Mutating a minibinder against a Flavobacterium DUF892 protein

The target is a DUF892 domain containing protein from Flavobacterium.

Target sequence: MKVKRKKSKTHQSMQQLYDALASQELSEMNMLVMAIANLKEEASSRSLTFLLGNFSATKRRVEYVKQSLQSSAGSFQKEHFSSVGFQREWIALLERTSKGPVRDAAMIAWLQKILHSHMASCRMLSILAKVLERAEEKELFEGFVAQAFDADSQLSDAADNTINFDAALDENRNLVREHYNPNL

Starting binder sequence: MSKHLVKTLASMFRAAKENVDFSEEDLVYYMDALLNEFGVDDDEFLEALRDYLPDDDVDSLRREYDRVFG

Predicted complex (target, then binder):
Amino acid sequence: MKVKRKKSKTHQSMQQLYDALASQELSEMNMLVMAIANLKEEASSRSLTFLLGNFSATKRRVEYVKQSLQSSAGSFQKEHFSSVGFQREWIALLERTSKGPVRDAAMIAWLQKILHSHMASCRMLSILAKVLERAEEKELFEGFVAQAFDADSQLSDAADNTINFDAALDENRNLVREHYNPNL
Amino acid sequence: MSKHLVKTLASMFRAAKENVDFSEEDLVYYMDALLNEFGVDDDEFLEALRDYLPDDDVDSLRREYDRVFG
């Protein structure tokens, strides 16, 4: 029979950190859902569009995280300022590119940054969940790290084998046209 | 560029509303975060938003935004 012990000050501080990071991660997962939705509207490549279709379950993952964390996660309201930085990057991306393979390449890079932020947060949450003896939440966040790693690998493969080659070809055609303009 | 920015923000807001299970209060805070980050007028944003959402939804958002942020 396990004797219930008083939580240490360090354990209580770790609980507070876990709750804050879990709340922030819910906000970041919502940003990931929004990023995927934005990319679907702007993607030109069929391979990128197909990959984005495979990520469609992310909204359900947000709902599962909310349920699994009980009331430990905060609301979106407390985390919204930390989340809008990706929106600024998205606006800058649209301003520097036109629809086409170059934009597709930039969008992959942007999405991979969001995925890496998500992976880093989930790794820390899984470590804290382990320390706090929250086995189900530890497994949950480890699963998200694995899923994000797989998604990131698929995006890198698409960029290396298809999208970046198409973008490079398009850029070279534009440079060739510019140099061949006899008016210059 | 200011019209293109406001239109892009309105499209991003619609995408959030459609794809994230936000409460109405969450949407109000998200709107405020976007407007403050990008220096966009609320009247201009809500008018642009009518191109993406039903008028009833935009009118409800206007009322809730004003209630929360005055």

All structures and effects described here are computed, and none has been measured by experiment.

The first variant combines S11A, Y29W and E37M, and it is disfavored by the calculation. In the starting binder, S11 on helix 1 grazes target E41, and Y29 on helix 2 rests on target H80. Binder E37, also on helix 2, lies against target V84 and holds target R88 through a salt bridge and a backbone hydrogen bond. The variant cannot be placed reliably on the target, so its contacts are unknown. Methionine has no charge to offer an arginine, which is one plausible cost among three simultaneous changes.

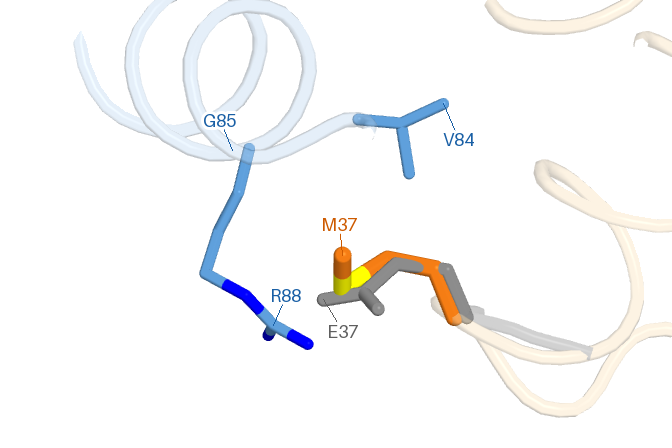
E37M beside target V84, G85 and R88, with the old side chain in gray, the new one in orange and the target's residues in blue. Each close-up shows one of several predicted models, with close polar atoms joined by dashes; some don't hold up in repeat predictions, and the text doesn't count them.

N19H with Y30M is predicted to strengthen binding. On binder helix 1, H19 keeps the asparagine's contact with target A37 and also reaches target E41, donating a hydrogen bond to the carboxylate. On helix 2, Y30 packed against target M34 and hydrogen-bonded to target Q87. M30 gives up that bond but touches both M34 and F81 of the target, and a flexible, nonpolar side chain is a reasonable match for these two. Other contacts rearrange as well, with binder T8 leaving target I91 and binder V20 meeting target K59. Either mutation could account for the gain, and both enter the parent sequence.

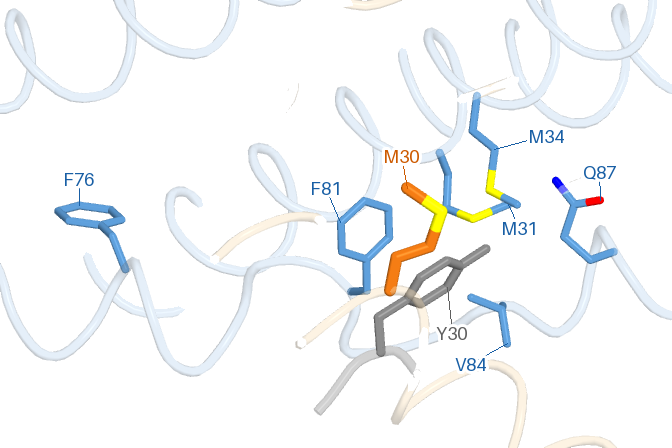
Y30M among target M31, M34, F76, F81, V84 and Q87.

The combination of M12Y, F22M and Y29R scores far below the new parent. Binder M12, on helix 1, sits against target Q87, W90 and I91. Binder F22, in the loop after that helix, contacts target V33, K59 and F81, while Y29 still rests on target H80. Three interface side chains change shape or charge at once, and no dependable model of the complex results, so the loss cannot be traced to any one of them.

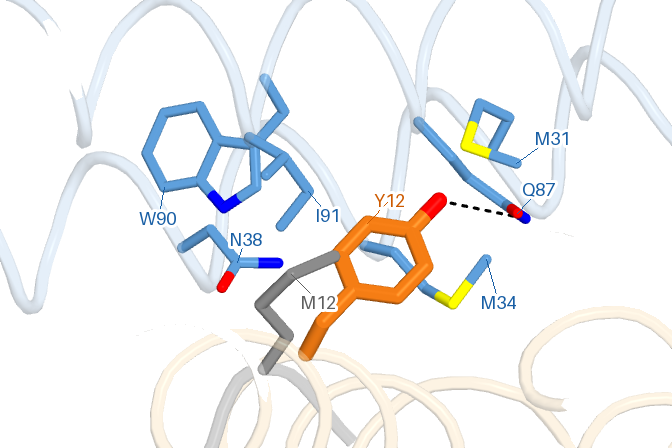
M12Y with target M31, M34, N38, Q87, W90 and I91.

Pairing M12Y with M31Y is also strongly disfavored. Binder M31 lies on helix 2 and has no lasting contact with the target, so the only contacts directly at stake are those of M12 with target Q87, W90 and I91. Tyrosine is bulkier and stiffer than methionine, and two of them might be hard to accommodate in this parent, but the binding mode is too uncertain to check.

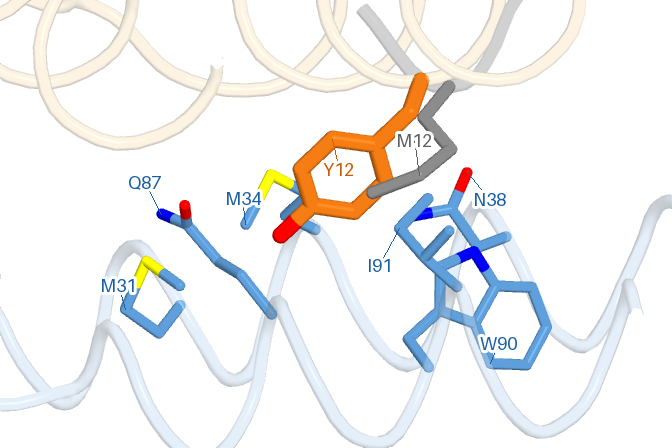
M12Y, from the variant that includes M31Y, near target M34, Q87, W90 and I91.

M12Y together with Y29R and V40A scores above the parent. The binder shifts on the target. Where M12 touched target Q87, W90 and I91, Y12 lies against target M34, A35, N38 and Q87 and hydrogen-bonds to Q87. Such a mixed surface suits a ring tipped with a hydroxyl. Binder R29 exchanges the tyrosine's contact with target H80 for a salt bridge to target E79, and binder H4 settles onto target I91, L94 and E95, while H19 leaves target A37. Loop position 40 of the binder stays off the interface with either side chain.

All three mutations are carried forward. Notice that M12Y and Y29R scored far below the same parent when their companion was F22M instead of V40A. Their value evidently depends on the surrounding sequence.

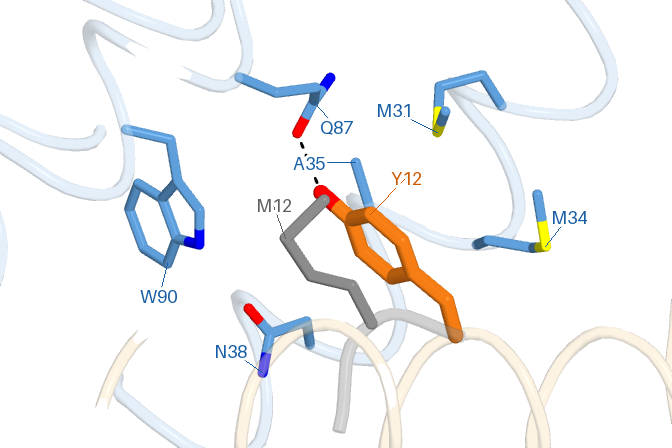
M12Y with target M31, M34, A35, N38, Q87 and W90, the old binder laid onto the new pose.

L5I with F22M is predicted to weaken binding greatly. In the current parent, binder L5 on helix 1 just brushes target I91, and binder F22 now lies on target N30 and M34. Both mutations preserve nonpolar character, although one moves a branch closer to the backbone and the other removes a ring. The calculation finds no convincing placement for the variant, and the old contacts do not explain so large an effect.

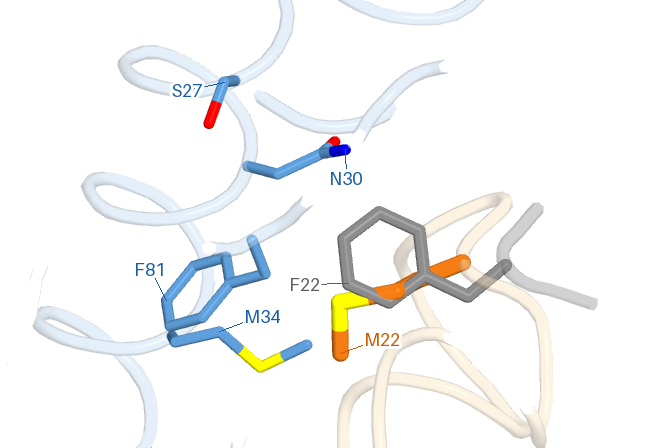
F22M next to target S27, N30, M34 and F81.

The variant carrying L5I, F22M and D42P likewise falls far below the parent. Binder D42 belongs to helix 3 and makes no persistent target contact, so a proline there would presumably act through the binder's own backbone. The complex is again unresolved, leaving the fate of the contacts with target I91, N30 and M34 unknown. The proline does not rescue the other two mutations.

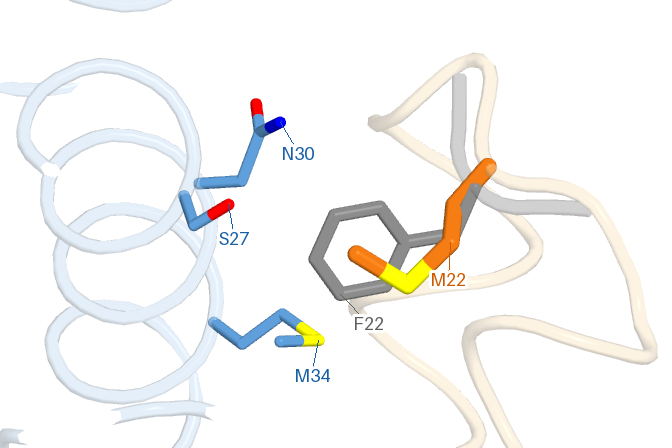
F22M with target S27, N30 and M34, the variant laid onto the earlier design's pose.

The calculation strongly disfavors L5I with D56E. This time the contacts can be read. Binder I5 packs against target I91 more fully than leucine did, and position 56, on helix 4, is away from the target before and after. Elsewhere, binder S11 loses its packing with target N38, Y12 with target A35, and M30 with target M31. A closer fit at one spot may come with a poorer fit along the rest of the interface, though which mutation causes this is unclear.

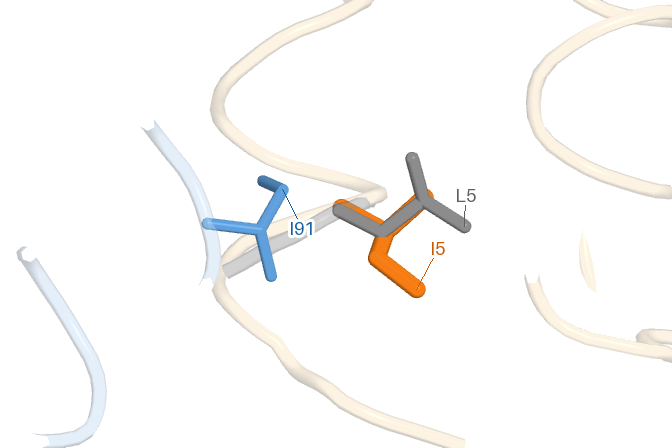
L5I beside target I91.

Combining L5I, F22M and D56E scores far below the parent too. No trustworthy arrangement emerges to compare with the contacts of binder L5 on target I91 and binder F22 on target N30 and M34. D56E only lengthens an acidic side chain outside the interface, and it does not restore the L5I and F22M pair.

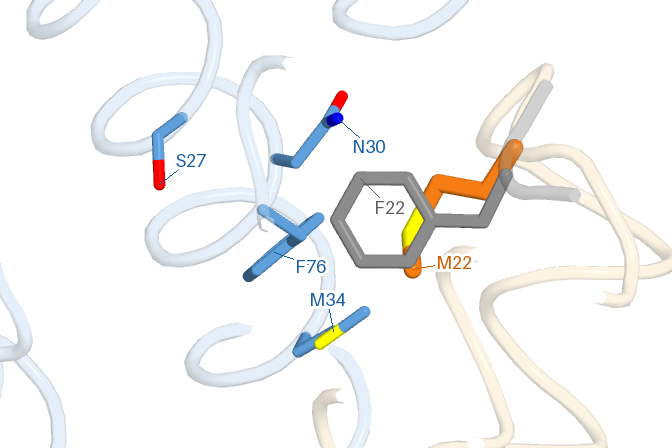
F22M among target S27, N30, M34 and F76.

F22M with M31Y is favored by the calculation. Binder M22 lies on target N30 and M34, just as the phenylalanine did, so these contacts do not require a ring. Binder Y31, like the methionine before it, has no stable target contact. The differences appear elsewhere: binder L5 sits more firmly on target I91, binder T8 leaves that residue, and binder D21 gains a backbone hydrogen bond with target K66. A small adjustment of the loop and helix 1 may underlie the gain. Both mutations join the parent sequence, even though each appeared earlier in strongly disfavored combinations.

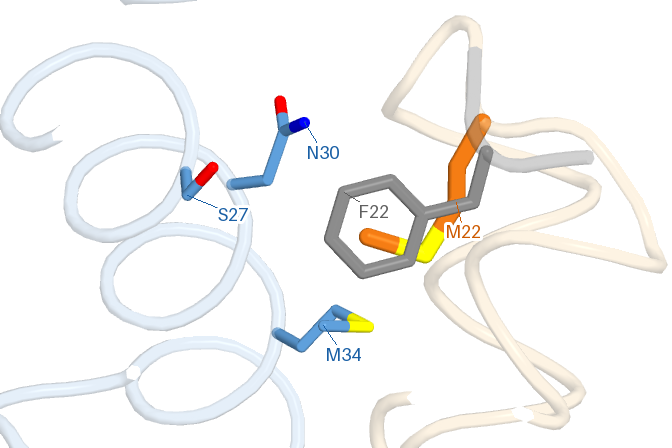
F22M, from the variant that includes M31Y, with target S27, N30 and M34.

Y12T with H19Y is predicted to weaken binding by a wide margin. Binder Y12 spans target M34, A35, N38 and Q87, whereas H19 by now only skims target V33 and K59. Threonine retains a hydroxyl but is probably too short to cover that surface or to reproduce the hydrogen bond to Q87. This remains an inference, because the variant has no reliable pose and also adds bulk at position 19.

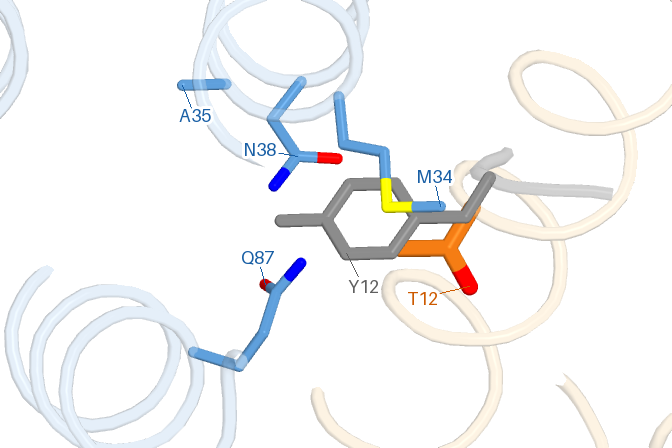
Y12T with target M34, A35, N38 and Q87.

The triple mutation S11D, R14K and E37A scores far below the parent. Binder S11 hydrogen-bonded to target N38 and E41, but D11 puts a negative charge near target E41 and E42. Binder R14, on the same helix, formed a salt bridge with E41, and K14 makes no lasting contact despite keeping the positive charge. Binder A37 hardly reaches target V84 and R88 and loses both the salt bridge and the backbone hydrogen bond. New contacts, including a hydrogen bond from binder Y12 to target N38, do not compensate. Poorer charge pairing at two sites is the likely explanation, although the share of each mutation is unknown.

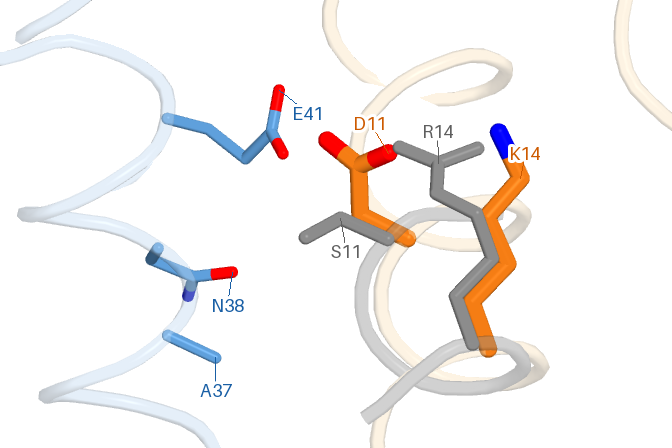
S11D and R14K near target A37, N38 and E41.

T8F with L9F is heavily disfavored. Binder T8, on helix 1, touches target W90 and hydrogen-bonds to it, while its neighbor L9 is not regularly in contact with the target. Phenylalanine cannot make the threonine's hydrogen bond, and two adjacent rings may crowd this helix against the target or the binder's own core. The predicted placement is too uncertain to distinguish these possibilities.

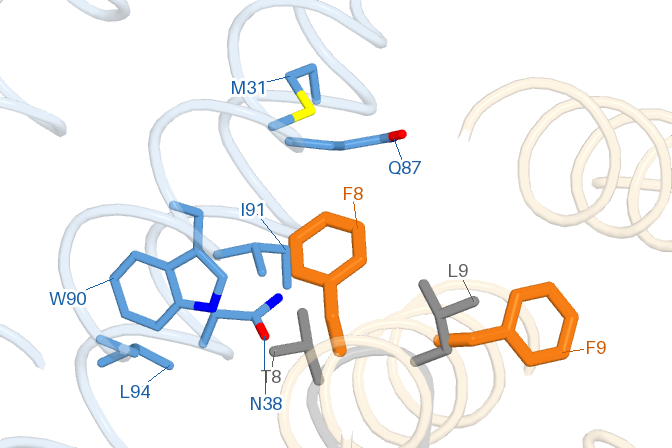
T8F and L9F with target M31, N38, Q87, W90, I91 and L94.

Y12M with M22F, which restores two starting residues, scores far below the parent. Binder M12 still touches target M34 and Q87, but it lacks the tyrosine's contacts with A35 and N38 and its hydrogen bond to Q87. Binder F22 has the same partners as M22, target N30 and M34. Binder S11 also loses its packing on target N38, and V20 comes away from target N30 and V33, although binder S2 gains a hydrogen bond to target E95. The contacts point to position 12 as the larger loss in this pose, without separating the two mutations.

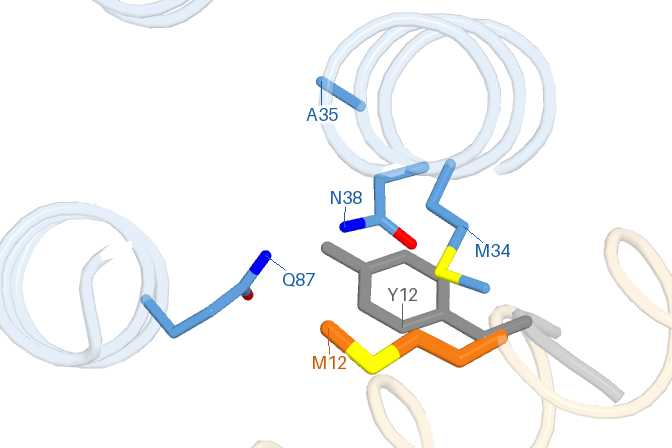
Y12M with target M34, A35, N38 and Q87.

A16L with E37T is predicted to weaken binding sharply. Binder A16, on helix 1, is in only marginal contact with target M34, and leucine could either fill that space or overcrowd it. Threonine at binder position 37 has neither the length nor the charge with which glutamate engages target V84 and R88. The variant yields no well-defined complex, but its outcome agrees with the other replacements of E37, all of which came with additional mutations.

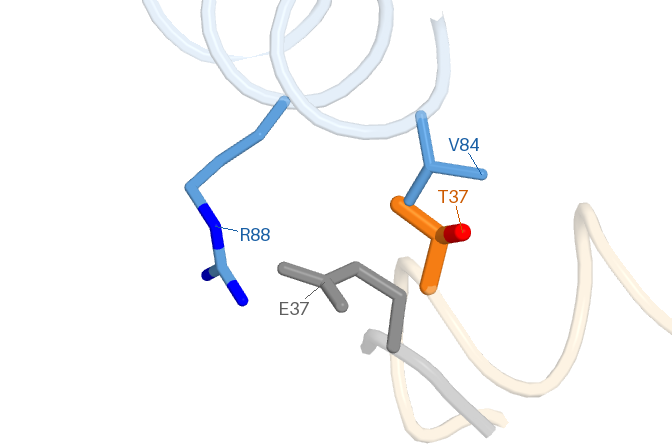
E37T with target V84 and R88, the variant laid onto the earlier design's pose.

L5I with D42P is favored by the calculation. Binder I5 rests on target I91 as leucine did, and P42 stays clear of the target as aspartate did. Binder F38 gains a contact with target Q87. Proline can stabilize the beginning of a helix and might help position the nearby F38, but the contacts explain little here. Both mutations are kept. They were strongly disfavored alongside F22M in a parent that lacked M31Y, which again suggests that context matters.

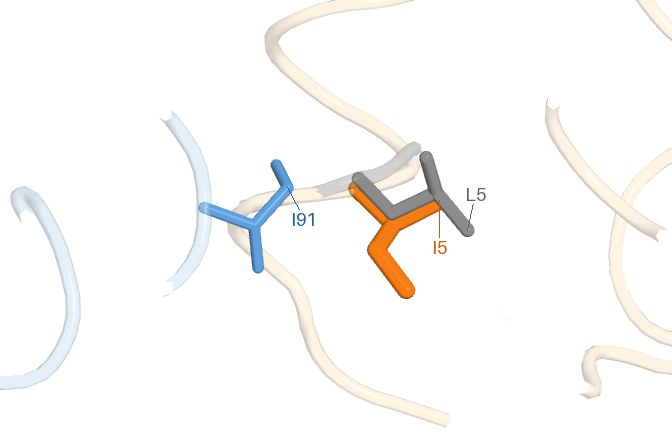
L5I, from the variant that includes D42P, beside target I91.

This variant is the best design overall. It carries L5I, M12Y, N19H, F22M, Y29R, Y30M, M31Y, V40A and D42P, scores far above the starting binder, and has a confidently predicted interface.

Final binder sequence: MSKHIVKTLASYFRAAKEHVDMSEEDLVRMYDALLNEFGADPDEFLEALRDYLPDDDVDSLRREYDRVFG

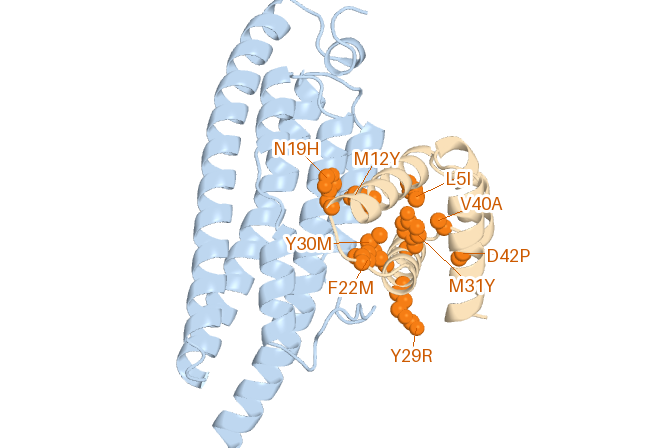
The whole final complex, with the target in pale blue, the binder in pale orange and the side chains that differ from the start as orange spheres.

Against this target, the predictions favor a largely nonpolar interface with well-matched polar groups around it. Binder Y12 supplies a large ring that covers target M31, M34, A35, N38 and Q87 and hydrogen-bonds to Q87. Nonpolar side chains at binder positions 20, 22 and 30 cover target N30, V33, M34 and F81. Binder L34 and F38 extend that packing over target V84, Q87, R88 and I91, while H4 and I5 also meet I91. Binder D26 and R29 lie against the target loop at F76, with D26 hydrogen-bonding to its backbone.

For the polar positions, the predictions favor small hydroxyl side chains at binder 8 and 11, facing target W90 and target N38 and E41 respectively, along with arginine at 14 for target E41 and glutamate at 37 for target R88. They disfavor variants that put an acid near target E41 and E42, remove the charge at 37, shrink Y12 or place large rings at both 8 and 9. Because every variant changes several residues, these preferences are inferred from combinations, and the mutations at binder positions 5, 12, 22, 29, 31 and 42 are favored only in certain company.